Nanobody design against alkylmercury lyase

The target is alkylmercury lyase from Streptomyces lividans: MDSQAQQLATRLTTAFNGGGAASSRPWLWRPLLQLLAQGRPVTVEQIAQATDRTPDQVREALAANPDTEYDERGRITGSGLTQNPTPHHFEVDGQQLYTWCALDTLIFPAILGRPAHVTSPCHATGTPVRLTVEPDQVTSVEPATAVVSIVTPDAPASIRTAFCNQVHFFATPDAGKGWLEEHPVATVLPVADAYQLGRPLTEALLTGDTPPGCC

The starting binder is a nanobody, numbered sequentially rather than by an antibody scheme: EVQLVESGGRLVRTGGSLRLSCAASGFTPGTYFIGWFRQAPGKEREVVAAIDLLLGNTWHADFVKGRFTISRDNAKNTVYLQMNSLKPEDTAVYYCAALGGRVTSTTVEVDYWGQGTQVTVSS

Computed backbone of the complex, before any changes:
Amino acid sequence: MDSQAQQLATRLTTAFNGGGAASSRPWLWRPLLQLLAQGRPVTVEQIAQATDRTPDQVREALAANPDTEYDERGRITGSGLTQNPTPHHFEVDGQQLYTWCALDTLIFPAILGRPAHVTSPCHATGTPVRLTVEPDQVTSVEPATAVVSIVTPDAPASIRTAFCNQVHFFATPDAGKGWLEEHPVATVLPVADAYQLGRPLTEALLTGDTPPGCC
Amino acid sequence: EVQLVESGGRLVRTGGSLRLSCAASGFTPGTYFIGWFRQAPGKEREVVAAIDLLLGNTWHADFVKGRFTISRDNAKNTVYLQMNSLKPEDTAVYYCAALGGRVTSTTVEVDYWGQGTQVTVSS
């Protein structure tokens, strides 16, 4: 793993832990991602049952992320992993899903324990970037030169606005140069390095308080 | 620079059909979808349907599912909205839009708007 990528992982972990919006809620977001991956809108009652929490506790925790997506009936349709179209196509278990950003596609397979097939356009050119992301590796990166843009937000209220909307695939490092000129605090990483960046972030986000009623 | 020109709006009877066209040109980096929106008198614009420019996947709002279909002719750079089983409630100005973000019933970021085309459905 590139030393630059490791330094970036440290900065991102610090920013997410300090931001409040990404405050560790491992009791919520892993079960929520698993439910969303089934391809149907998720009810608060489903989450409450899966987490052994009350519906009100679940609603309060969901409200802490202002970017949570709901349908007209108040069911959850997206939170990082989304059933609503984005440029980042994420197919898992035959379900066509989407993610909020490019890095999510590299992180979520480990959390779900399932491989995903990813297709996303190069942000600069529209050239398709395709890859297979397994829980423990990334393979079949096409083009092999693909890179991912990364930023380090300063303790944001909205992770989607401050981070996710700045994280794109590019087909080549050259395709990402215009982005870097316009976003001087950004960097680009080869897909394999961006995948390795996601591992410590995933571990940090999955470690947290034991759910109430446990033990 | 993105240019979006709608056409095809007219008066139709309840139960009738109509096809709207959106000629699109000048796409820039970061444009991922073309969508149709509508605005009825005294109401806010609402998303009707969207089409993904990379894979051609479509999304339709619940209130039009089964009646409206979005499609694209890549050779003509034209996006269509086929509207069937029209109701008086479908009366609105319909807009074509270029989208760079996500498409949901509640959250849509629009980069460029067309001028709009009027659809009127009579009783």

All structures here, and all judgments of whether a swap helps, harms or preserves binding, are computed rather than measured.

Round 1 tries S105K in the binder's CDR3, where the serine grazes target Y70 and E72. Swap in the lysine and the binder is predicted to bind much like its parent, the best design so far. K105 forms a salt bridge with target E72, while binder T104 loses contact with target N84. The two changes may offset each other, and the swap is not kept.

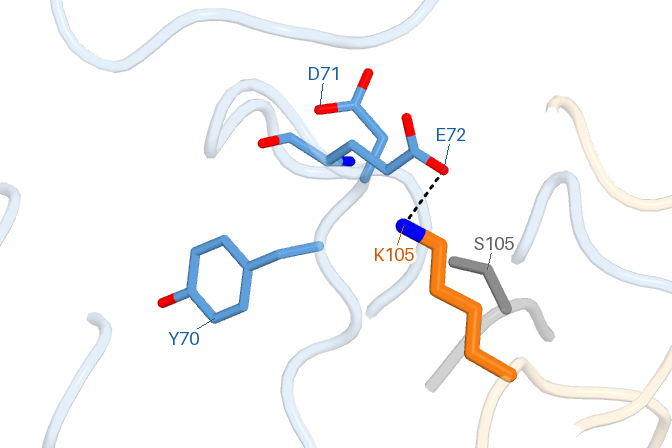
S105K near target Y70, D71 and E72, with the old side chain gray, the new one orange and target residues blue. Dashes in these pictures mark polar contacts in a single prediction; the text follows the consensus of the predictions, so the two can differ.

Round 2 tries P29S/G30P/R102F. Binder P29 rests on target A124, G30 shares a backbone hydrogen bond with target H123, and R102 forms a salt bridge with target E69. The variant is predicted to lose much of its affinity and is dropped. No reliable pose emerges. Proline lacks a backbone NH and could distort CDR1, but the blame cannot be assigned to one swap.

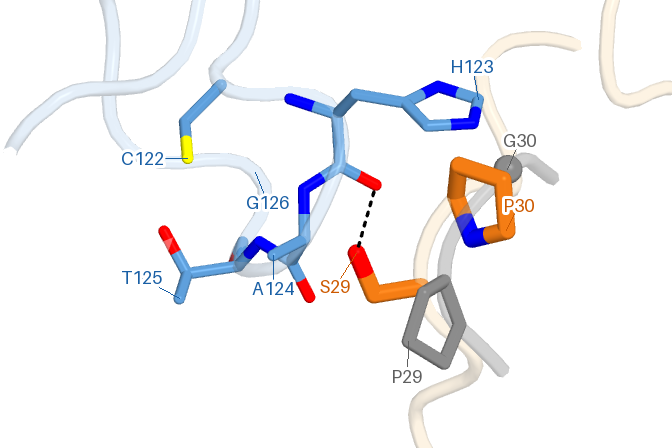
P29S/G30P with target H123, A124 and T125.

Round 3 tries N57L in CDR2, where the asparagine lightly brushes target H89, Q96 and Y98. If it is introduced, binding is expected to weaken sharply, so the parent stays. The binder cannot be placed with confidence, and the old contacts do not explain so large a loss.

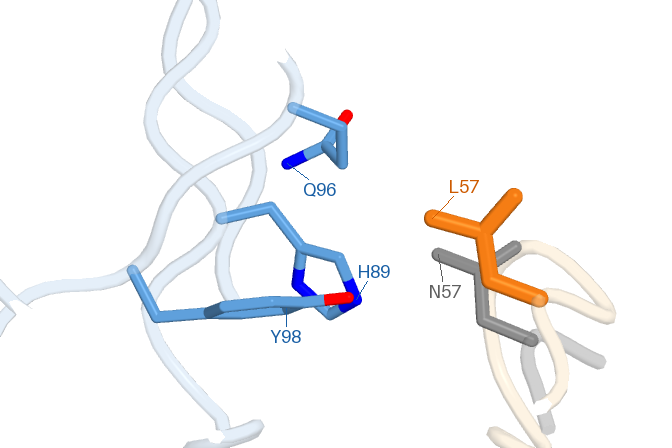
N57L with target H89, Q96 and Y98.

Round 4 tries L55V/N57R/R102H. Binder L55 lies against target H89 and T119, N57 skims target Q96, and R102 meets target E69 and R160. The binder carrying these swaps underperforms the parent in predicted binding and is set aside. Its pose is too uncertain to show which swap is responsible.

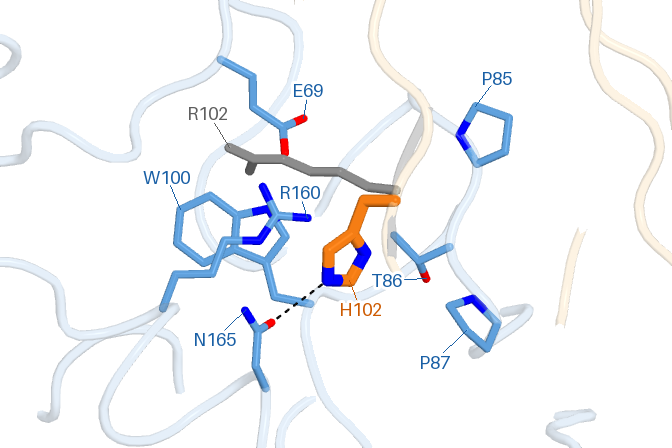
R102H with target E69, T86 and R160.

Round 5 tries G30Q/Y32N/V103W. Binder G30 and Y32 hydrogen-bond to target H123, Y32 also covers target P87 and P121, and V103 bonds backbone to backbone with target P85. With these swaps, the modelled strength of the interaction is essentially undisturbed. Q30 bonds to the backbone of target H123, N32 retains only target P87, and W103 leans on target P85. Gains may balance losses, and the parent stays.

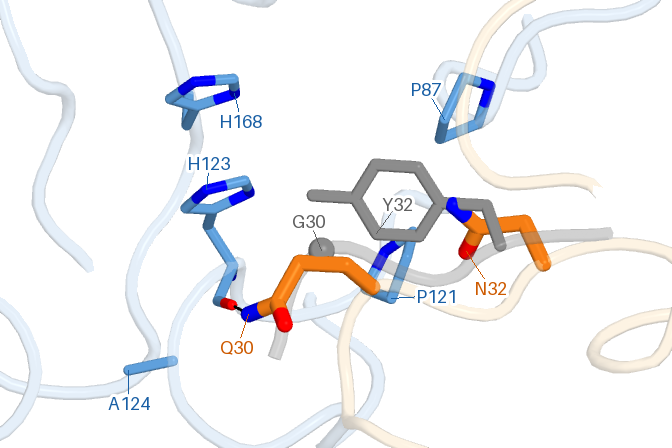
G30Q/Y32N with target P87, P121 and H123.

Round 6 tries R102Q in CDR3. The arginine pairs with target E69 but also lies against the positively charged target R160. Swap in glutamine and the nanobody ends up a far stronger binder by prediction, becoming the new parent. Q102 hydrogen-bonds to target E69, T82, R160 and the backbone of N84, and nestles against target N84 and T86. A neutral amide can both donate and accept hydrogen bonds, so it probably satisfies this patch of mixed charge without the repulsion arginine brings.

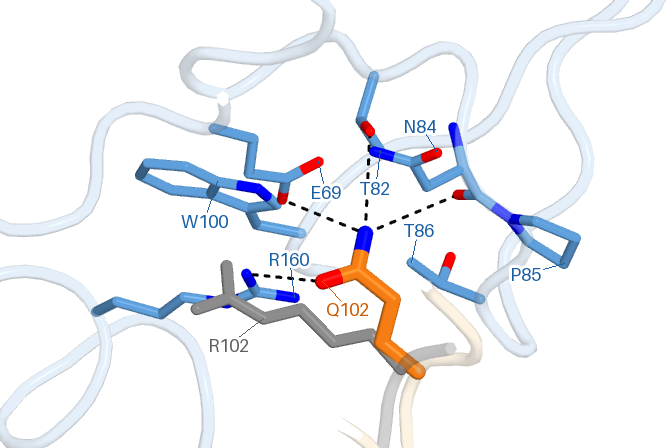
R102Q with target E69, T82, N84, T86 and R160.

Round 7 tries P29S/N57F/T104S, one swap in each CDR. Binder P29 touches target A124 and T125, N57 just reaches target H89, Q96 and Y98, and T104 sits on target N84. The variant is predicted to gain affinity, and all three swaps carry forward. S29 keeps target A124 and S104 keeps target N84, while F57 settles against target H89 and Q96. The ring's fuller contact is a plausible cause, though no swap is tested alone.

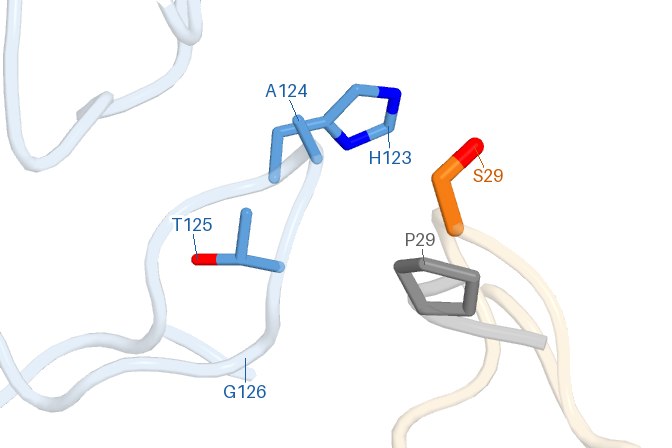
P29S with target H123, A124 and T125.

Round 8 tries V108A at a CDR3 position with no lasting target contact. If it is introduced, computed binding stays about the same, and the parent is retained. A108 also stays clear of the target, and small contact shifts elsewhere appear to cancel.

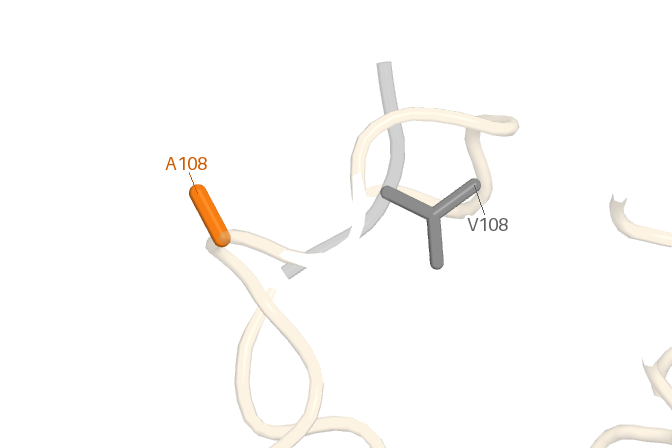
V108A, with the old binder overlaid on the new pose and no target residue close enough to draw.

Round 9 tries T107V next door, where the threonine likewise has no steady partner on the target. The binder carrying it matches the parent in predicted binding and is not adopted. Valine finds no partner either, which probably explains why losing the hydroxyl matters so little.

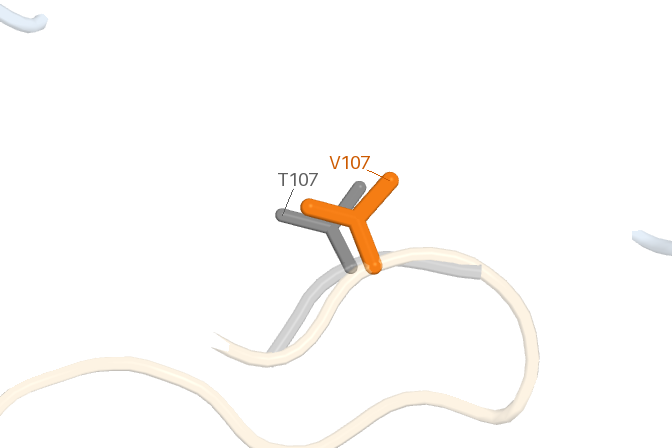
T107V, with no target residue near enough to draw.

Round 10 tries Q102H, replacing the amide that bonds to target E69, T82, N84 and R160. Due to this swap, the modelled interaction is severely undermined, so Q102 stays. H102 touches target T86 and still bonds to target R160, but the other hydrogen bonds disappear. The rigid ring presumably cannot position its polar atoms as glutamine does.

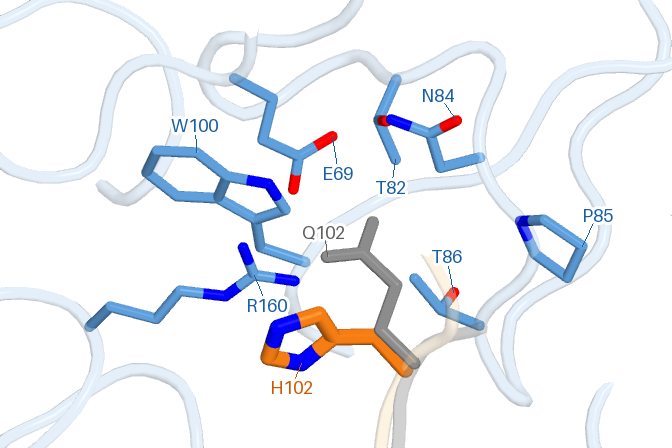
Q102H with target E69, T82, N84, T86 and R160.

Round 11 tries D52S/G101L/S105H. Binder D52 hydrogen-bonds to target H89, G101 has no stable contact, and S105 grazes target E72. Swap in all three and predicted binding ends up far weaker, so none is kept. There is no dependable pose. Losing the aspartate's bond or crowding CDR3 with leucine could each contribute.

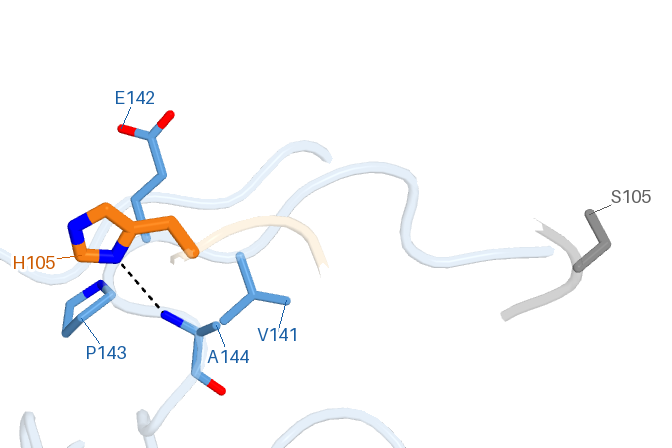
S105H, with the old binder overlaid on the new pose, beside target V141, E142, P143 and A144.

Round 12 tries S105K on the current parent, whose serine only brushes target E72. The variant is predicted to lose affinity, though with some doubt, and is dropped. This time K105 forms no salt bridge and merely skims target Y70, D71 and E72. Binder Q102 loses its bond to target T82, and both Q102 and S104 lose packing against target N84. As in round 1, lysine may unsettle the neighboring contacts, here with little in return.

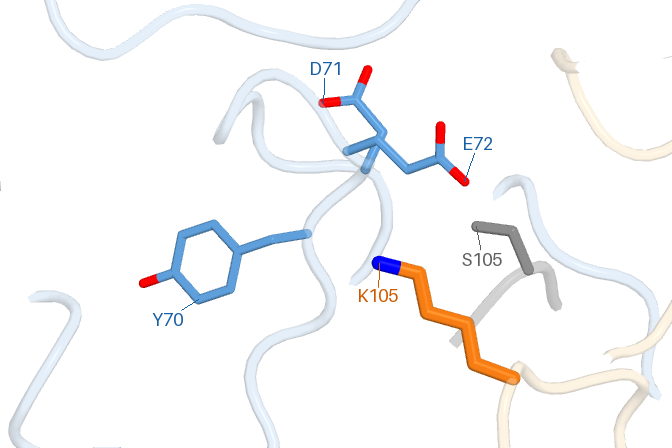
S105K with target Y70, D71 and E72.

Round 13 tries T31I in CDR1, where the threonine makes no persistent target contact. If it is introduced, binding is expected to improve slightly, and this variant becomes the parent. I31 has no steady partner either, so the contacts do not explain the gain.

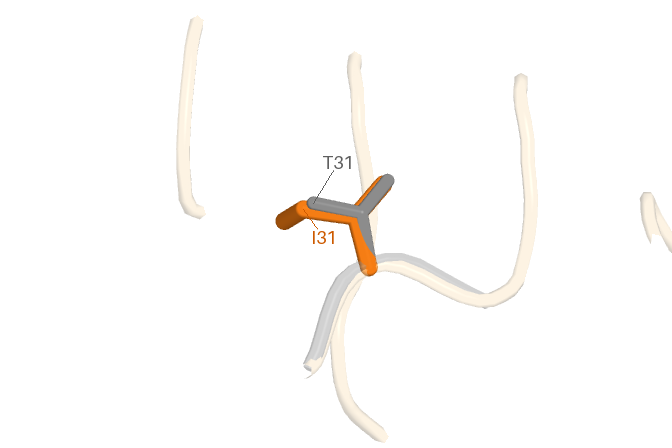
T31I, with no target residue within drawing range.

Round 14 tries L55H in CDR2, where the leucine rests on target H89 and T119. The binder carrying it falls short of the parent in predicted binding, so L55 stays. H55 keeps both contacts and adds a hydrogen bond to target H89, but binder L54 loses target S120 and V103 loses its packing against target P85. The new bond may not repay the cost of partly burying a polar ring.

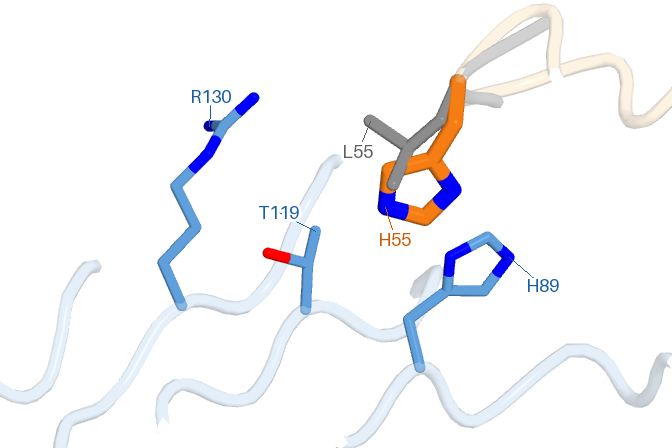
L55H with target H89, T119 and R130.

Round 15 tries F57R/T107S/V110A. Binder F57 lies against target H89 and Q96, while T107 and V110 have no regular contact. These swaps leave the computed strength of the interaction about where it was, and are not kept. R57 gives up target H89 but touches and hydrogen-bonds to target Q96, perhaps an even trade.

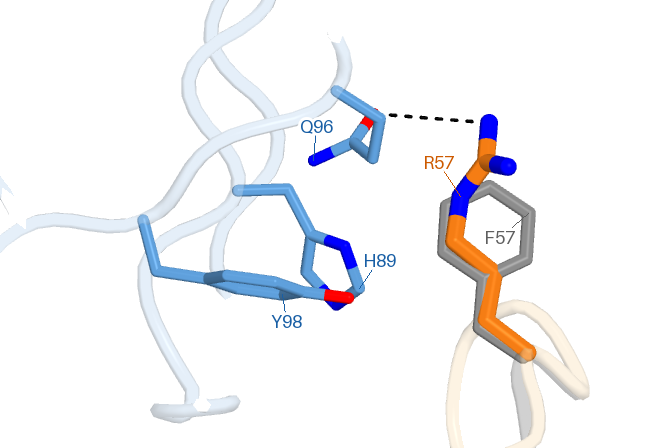
F57R with target H89, Q96 and Y98.

Round 16 tries Q102S, shortening the residue that spans target E69, T82, N84, T86 and R160. Swap in serine and the nanobody is predicted to be a weaker binder, so the parent stands. S102 retains only the contact with target T86 and the hydrogen bond to target R160. It is probably too short to reach the rest.

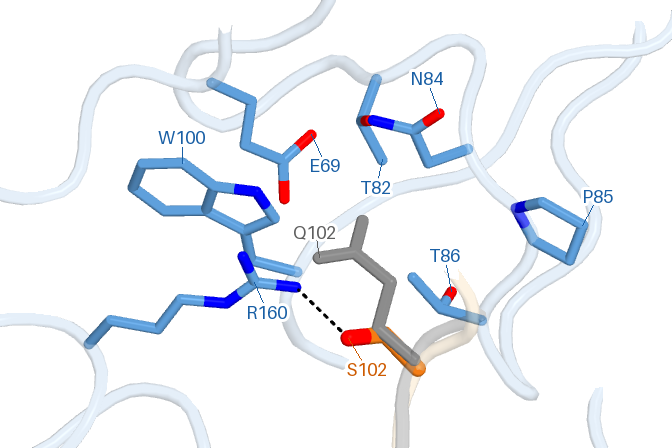
Q102S with target E69, T82, N84, T86 and R160.

Round 17 tries L55R/V103K/S105R. Binder L55 contacts target H89 and T119, V103 holds target P85 through packing and a backbone bond, and S105 grazes target E72. The variant is expected to lose a great deal of affinity and is dropped. No trustworthy pose results. Long, charged side chains may fit poorly where nonpolar ones sat, but their effects cannot be separated.

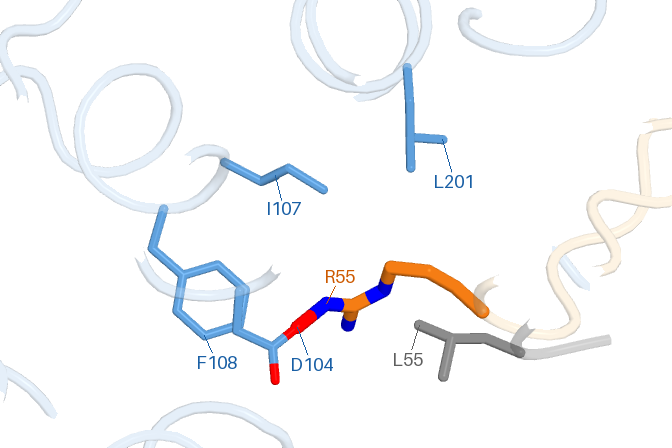
L55R, with the old binder overlaid on the new pose, beside target D104, I107, F108 and L201.

The best design overall carries P29S/T31I/N57F/R102Q/T104S. Its interface is modelled with confidence, and it is predicted to bind far better than the start.

Final sequence: EVQLVESGGRLVRTGGSLRLSCAASGFTSGIYFIGWFRQAPGKEREVVAAIDLLLGFTWHADFVKGRFTISRDNAKNTVYLQMNSLKPEDTAVYYCAALGGQVSSTTVEVDYWGQGTQVTVSS

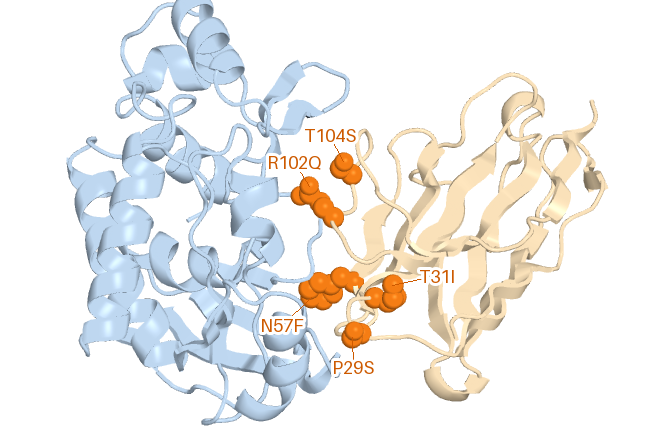
The final complex, with the target pale blue, the binder pale orange and the side chains that differ from the start as orange spheres.

Against this target, the predictions most clearly favor glutamine at binder position 102: neutral, polar and long enough to link target E69, T82, N84 and R160. Arginine and histidine fare far worse there, and serine plainly worse. Beside it, binder V103 bonds to the backbone of target P85 and a small residue at 104 meets target N84, while the aromatic F33 and W59 also rest on target P85. In CDR1, G30 and Y32 hold target H123, though a variant changing both is tolerated, and isoleucine is slightly favored at 31.

Around target H89, the favored CDR2 combines a hydrogen bond from D52 with nonpolar packing from L55 and F57, while L54 covers target S120, P121 and P128. Arginine also appears acceptable at binder position 57, at least in combination. The predictions argue against leucine at 57 and histidine at 55, and show no benefit from aiming a positive charge at target E72 from position 105, or from the swaps tried at 107, 108 and 110.